Interviewer: The target is an MmcQ/YjbR family DNA-binding protein from Rhizobiaceae: MLLARLQRLAEDLPGVETGTSYGTPALKVAGKLFLRIKDAQTLVLMAPMDEKERLIEMAPGIYYETDHYKGWPALLVRAAAIDDAELRHRMAEAWRFKAPAKLRKLT

The starting binder is a nanobody, numbered sequentially along its chain: EVQLVESGGGLVQPGRSLTLSCAASGFTVSSYIMGWYRQAPGKQRELVAAIWGGVTFYADSVKGRFTISRDNAKNSIYLQMNSLRPEDTALYYCAANFRFGRREYYWGQGTQVTVSS

The predicted pose of the binder on its target:
Amino acid sequence: MLLARLQRLAEDLPGVETGTSYGTPALKVAGKLFLRIKDAQTLVLMAPMDEKERLIEMAPGIYYETDHYKGWPALLVRAAAIDDAELRHRMAEAWRFKAPAKLRKLT
Amino acid sequence: EVQLVESGGGLVQPGRSLTLSCAASGFTVSSYIMGWYRQAPGKQRELVAAIWGGVTFYADSVKGRFTISRDNAKNSIYLQMNSLRPEDTALYYCAANFRFGRREYYWGQGTQVTVSS
Repeated sequence: MLLARLQRLAEDLPGVETGTSYGTPALKVAGKLFLRIKDAQTLVLMAPMDEKERLIEMAPGIYYETDHYKGWPALLVRAAAIDDAELRHRMAEAWRFKAPAKLRKLT
Repeated sequence: EVQLVESGGGLVQPGRSLTLSCAASGFTVSSYIMGWYRQAPGKQRELVAAIWGGVTFYADSVKGRFTISRDNAKNSIYLQMNSLRPEDTALYYCAANFRFGRREYYWGQGTQVTVSS
């Protein structure tokens, strides 16, 4: 179950809030979106542009973008293709990309 | 005040159907993760189905048989349970999850579902 998987993998991240962003599930930190559930198979993670481009090049079976996301610091992830260790790391990096400095210091 | 009130449980024969209802007050069901959990005697409470921002989630054991739904006008969620089996026997709870990384659940009182010949 994707929901239970995400809850387990995010348990150590401070200040994670549940929400929605225009009809889709969203995780936020200090009001800033860092993860969306696009559908049961697809996550959208915030990432700096250089990291996004590197990940898509290195692992296109896991990471990709559509035209909608070109030029945006967000990356599509195939949930069934990414293992838990890598997903935990990517979620933490997305959180760090959006979290204020005081919250990052708690990690 | 946050309240969750379940109804619709009962005793049914295997293969029959039930609909569980959960009426919520004190918050808006569309804004949070809403779920159905169940606990059988001697077992841990388990997530059965959840709904969040129009996306639904199901435990593998109930996929294809159970359907979660939400009625925003009635501020309620439902669990349609088809093809019931004896192993579905449990106390069923409605739950609201308000904060993700810091699990805060509000729970209803539960409604008993018993599937027996």

Where do they meet?

Designer: At the target's first helix and neighboring strands. Binder F100 in CDR3 nestles among target L3, L6, Q7, A10, V16, T18 and L27. Binder W52 in CDR2 covers an overlapping patch reaching target P25 and I37, while binder I33, V55 and F57 line the edges. All structures here are modeled, so every binding effect is a prediction, not a measurement.

Interviewer: Is the nanobody a worse binder after Y32V and R99S?

Designer: No, it is predicted to bind better and becomes the current lead. CDR1 position 32 has no steady contact either way, and CDR3 position 99 gives up a glancing touch on target T18. Binder I33 and Y105 also lose contacts, so the interface doesn't explain the gain.

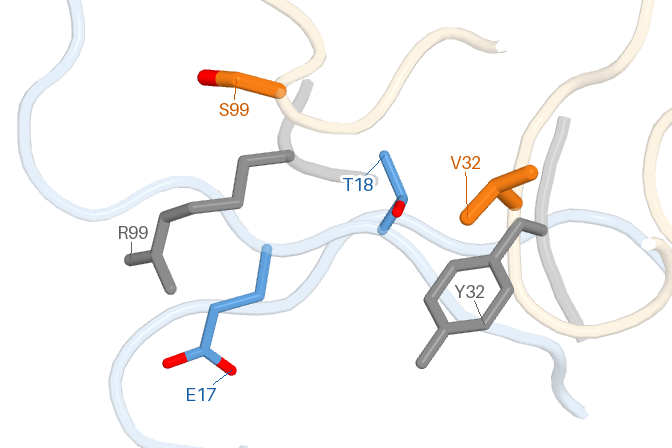
Y32V and R99S near target E17 and T18, with old side chains gray, new ones orange and target residues blue. Throughout, dashed lines are the polar contacts of just the one model drawn; the text goes by what most predictions agree on, which may be fewer bonds.

Interviewer: Should F57D with F100L be considered a gain-of-binding variant?

Designer: No, predicted binding falls sharply, with no reliable pose. Binder F57 in CDR2 rests against target M1, L3 and I37, and binder F100 fills the central patch. Removing both rings probably costs too much nonpolar contact, though neither mutation can be singled out.

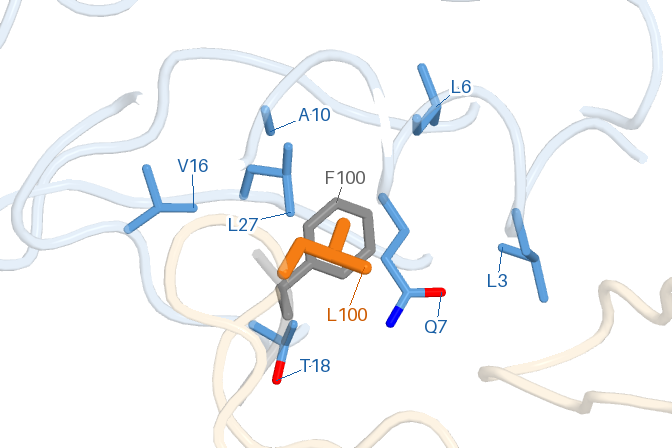
F100L among target residues including L3, L6, V16 and L27.

Interviewer: I only have budget for improvements. Does S99V with E104P qualify?

Designer: It doesn't; predicted binding goes down. Neither CDR3 position steadily touches the target before or after, but binder R103 loses contact with target Q7. A branched valine and a rigid proline may reshape the loop.

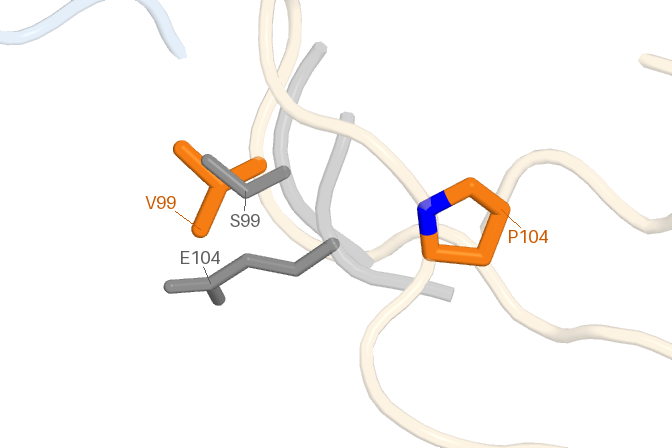
S99V and E104P, with no target residue close enough to draw.

Interviewer: Does A50I make a worse binder than the current lead?

Designer: Yes, it is predicted to bind worse. This CDR2 alanine only grazes target L3, whereas isoleucine presses against it, and binder I33 regains target T18. Added contact doesn't explain a loss; perhaps the larger side chain crowds its neighbors.

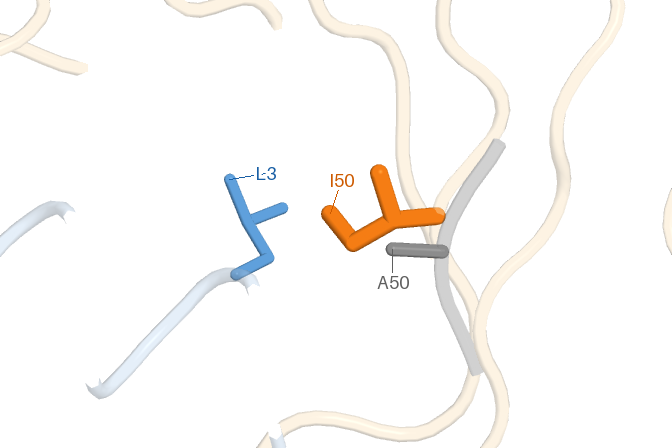
A50I beside target L3.

Interviewer: Does N97D with F100L gain binding?

Designer: No, it loses binding in the model. CDR3 position 97 goes from brushing target Q7 to hydrogen bonding through its backbone to target T18. But leucine at 100 no longer reaches target L3, A10 or V16, and binder R103 leaves target Q7. An underfilled patch is a plausible cause, though the mutations aren't separated.

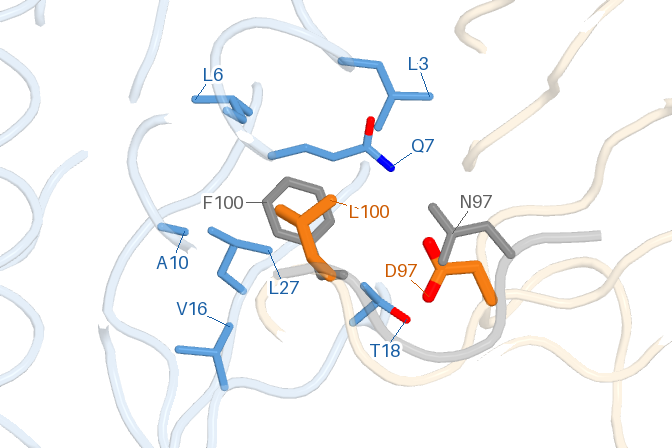
N97D and F100L with target residues including L3, Q7, V16 and T18.

Interviewer: Does A50W with F100S earn a place in my budget?

Designer: It doesn't; computed binding drops steeply, and no dependable pose emerges. Tryptophan adds bulk where alanine just reaches target L3, while small, polar serine replaces the central ring. Either could be disruptive.

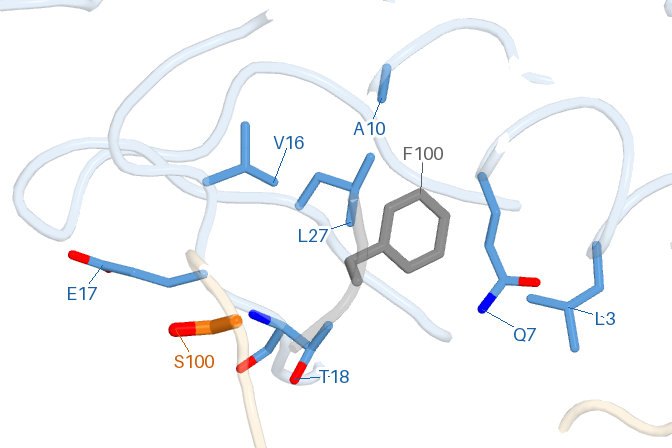
F100S laid onto the earlier design's pose, near target L3, V16, T18 and L27.

Interviewer: Is binding worse after V55L and G101S?

Designer: No, it is predicted to be better, and this becomes the current lead. In CDR2, leucine keeps valine's contact with target P25 and extends to I37. In CDR3, serine still skims target Q7 but no longer E11. Binder R103 loses target Q7, while binder I33 settles against target T18 and the backbones of binder N97 and F98 hydrogen bond to that threonine. Both the longer nonpolar reach and those bonds may contribute.

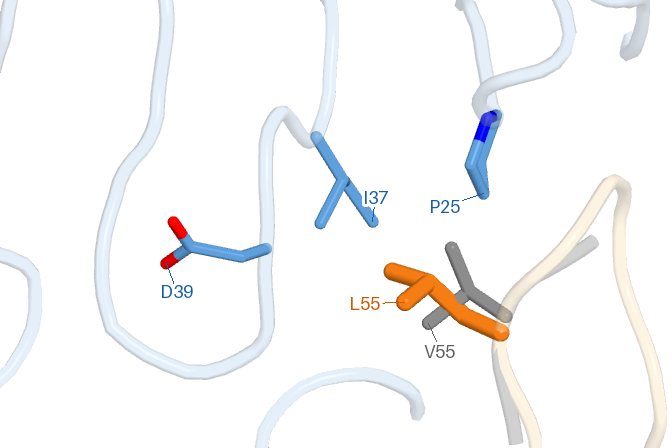
V55L beside target P25, I37 and D39.

Interviewer: Should R102L count as a gain-of-binding mutation?

Designer: No, it is expected to lose binding. This CDR3 arginine lies along target Q7 and R8 and forms a salt bridge with target E11. Leucine merely brushes Q7, suggesting that this polar helix face suits a long, positively charged side chain.

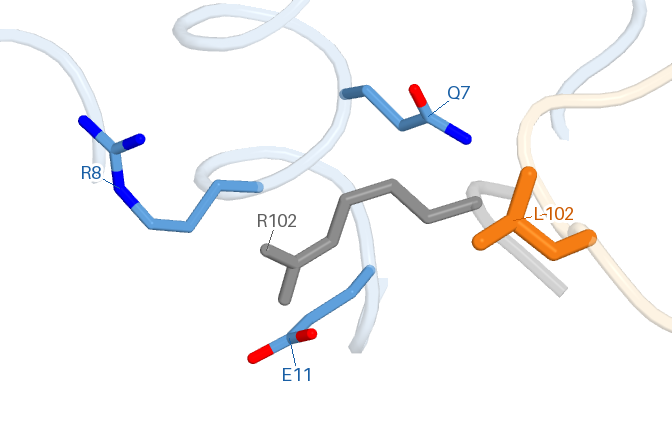
R102L facing target Q7, R8 and E11.

Interviewer: Would S31F with F57I qualify as an improvement?

Designer: It wouldn't; modeled binding goes down. CDR1 position 31 stays in faint contact with target T18 and G19, adding a light touch on T20. Isoleucine at 57 retains target L3, but binder F100 loses a backbone hydrogen bond to target Q7, so the cost may be indirect.

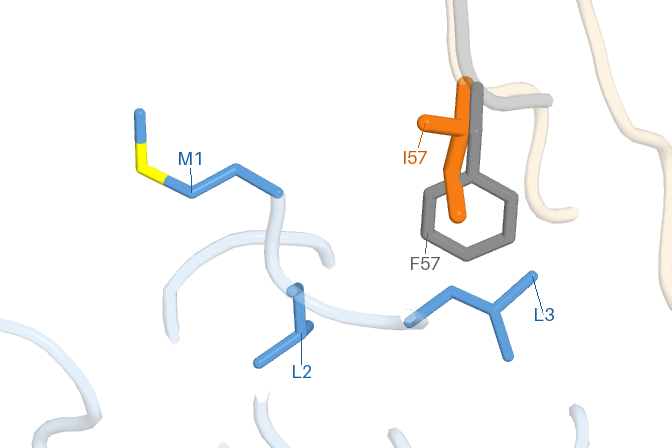
F57I near target M1, L2 and L3.

Interviewer: Do L55I and F98P leave it worse than the current lead?

Designer: Yes, predicted binding is worse. Binder position 55 still meets target P25 and I37. Proline at CDR3 position 98 keeps one hydrogen bond to target T18 but loses the one between backbones, consistent with its missing amide hydrogen and restricted geometry. Binder F100 also loses target L3 and its bond to Q7.

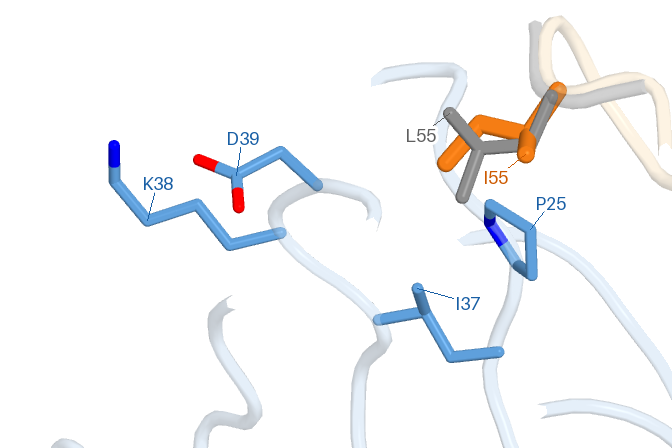
L55I alongside target P25, I37, K38 and D39.

Interviewer: Is G53W with G54L a gain-of-binding variant?

Designer: No, the predicted loss is large, with no trustworthy pose. In CDR2, G53 sits lightly against target T20, G23 and P25, and binder G54 bonds backbone to backbone with target G23. Bulky replacements probably obstruct that close approach or distort the turn.

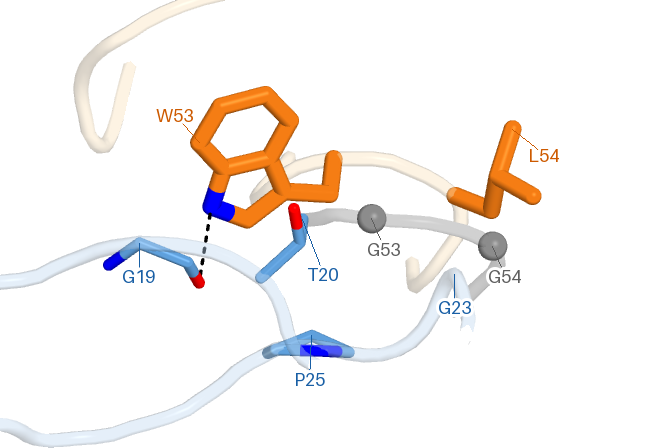
G53W and G54L near target G19, T20, G23 and P25.

Interviewer: Is S31D with F98D worth my budget?

Designer: It isn't; predicted binding plunges, and the model cannot place the binder confidently. Binder S31 grazes target T18 and G19, and binder F98 bonds to T18 through its backbone. Aspartates might be costly to shield from water there, or might unsettle the loops.

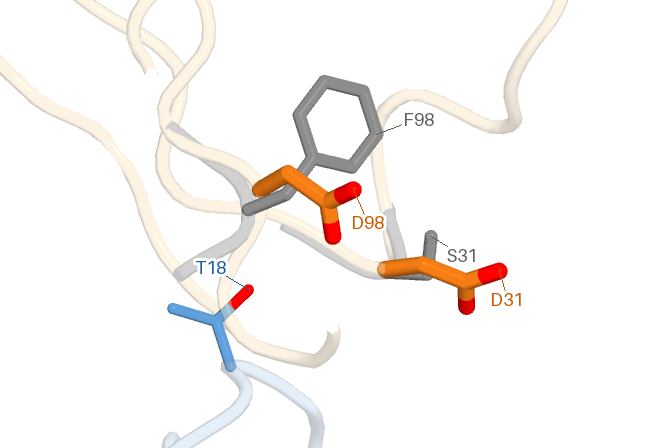
S31D and F98D laid onto the earlier design's pose, beside target T18.

Interviewer: Is it a worse binder after F98I?

Designer: No, it is predicted to bind about the same, so the current lead stays. Binder positions 97 and 98 lose their bonds to target T18, and target Q7 loses its bond from binder F100 and its contact with binder R102. Meanwhile binder S101 gains target A10 and E11 and bonds to the backbone of target L13, which may compensate.

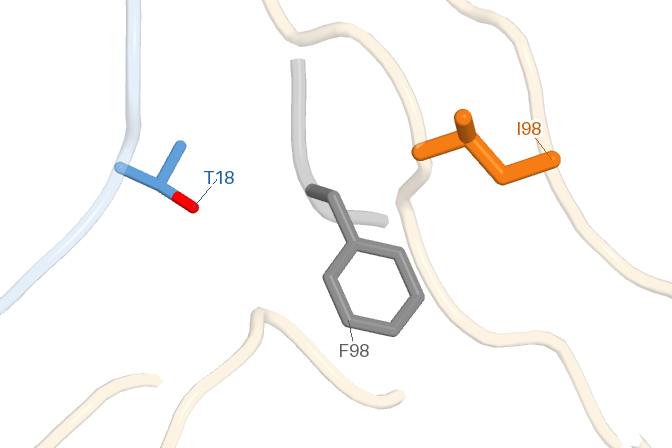
F98I next to target T18.

Interviewer: Does F100S with R102T count as a gain?

Designer: No, modeled binding falls a long way, leaving no credible pose. The variant removes both the ring on the central patch and the charge paired with target E11. Short, neutral side chains are unlikely to replace either.

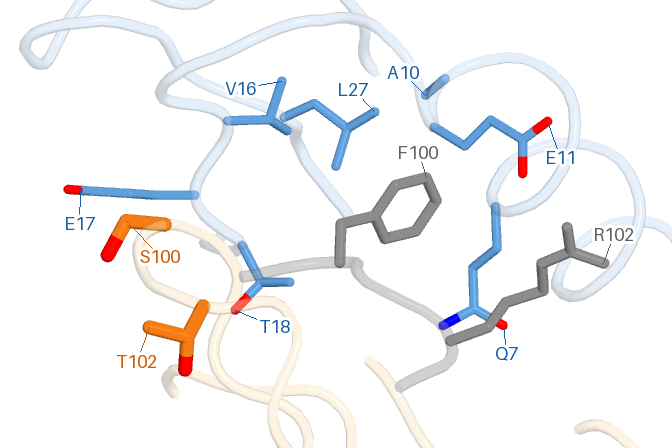
F100S and R102T laid onto the earlier design's pose, near target Q7, E11, V16 and L27.

Interviewer: Does S31T with I33K qualify for the budget?

Designer: It doesn't; expected binding is far lower, with no convincing pose. In CDR1, S31 is peripheral, but I33 lies against target L3 and T18. Burying lysine's charge there seems the likelier problem, though the pair doesn't isolate it.

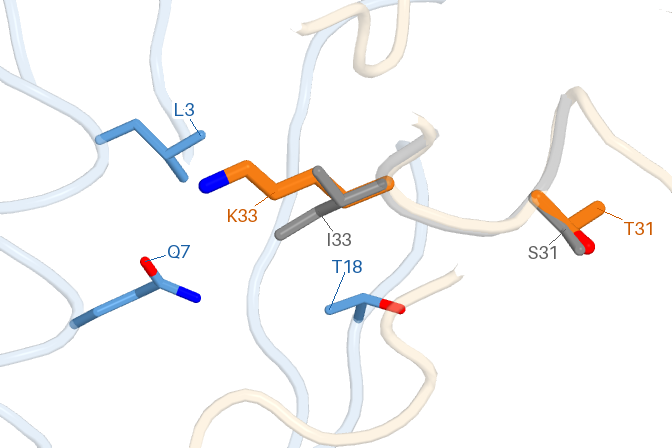
S31T and I33K laid onto the earlier design's pose, near target L3, Q7 and T18.

Interviewer: Does F57E bind worse than the current lead?

Designer: No, it is predicted to bind better, and it is kept. Phenylalanine contacts only target L3 at this stage. Glutamate meets target M1, L2 and L3 and hydrogen bonds to the backbones of L2 and L3, although binder G54 loses its bond to target G23. The start of a helix exposes backbone amides, so the carboxylate probably caps it. The earlier aspartate is shorter and comes paired with F100L, so it doesn't test the same thing.

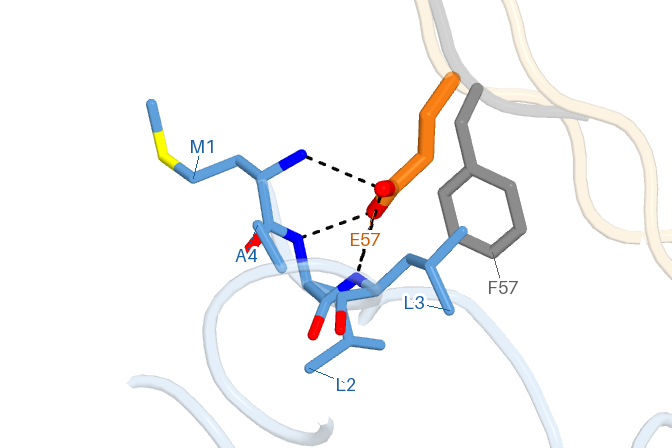
F57E beside target M1, L2, L3 and A4.

Interviewer: Which design is best overall?

Designer: The one carrying Y32V, V55L, F57E, R99S and G101S: EVQLVESGGGLVQPGRSLTLSCAASGFTVSSVIMGWYRQAPGKQRELVAAIWGGLTEYADSVKGRFTISRDNAKNSIYLQMNSLRPEDTALYYCAANFSFSRREYYWGQGTQVTVSS

It is predicted to bind far better than the start, with moderate confidence in the modeled interface.

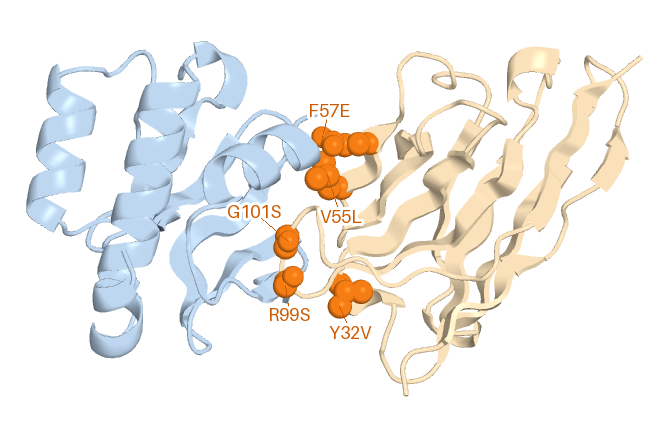
The final complex, with the target pale blue, the binder pale orange and side chains that differ from the start as orange spheres.

Interviewer: What does this target want from a binder?

Designer: The predictions favor a nonpolar core around target L3, T18 and L27, built from binder F100, I33 and W52, although W52's role rests on contacts alone. At the edges, they favor leucine at binder 55 reaching target I37, glutamate at 57 meeting the start of the helix, and arginine at 102 pairing with target E11. Binder 97 and 98 add backbone bonds to target T18, though other contacts can apparently substitute.

They disfavor extra bulk at binder 50 and leucine at 102. On the less direct evidence of paired mutations, they also argue against shrinking F100, enlarging G53 and G54, charging position 33, or placing proline or aspartate at 98.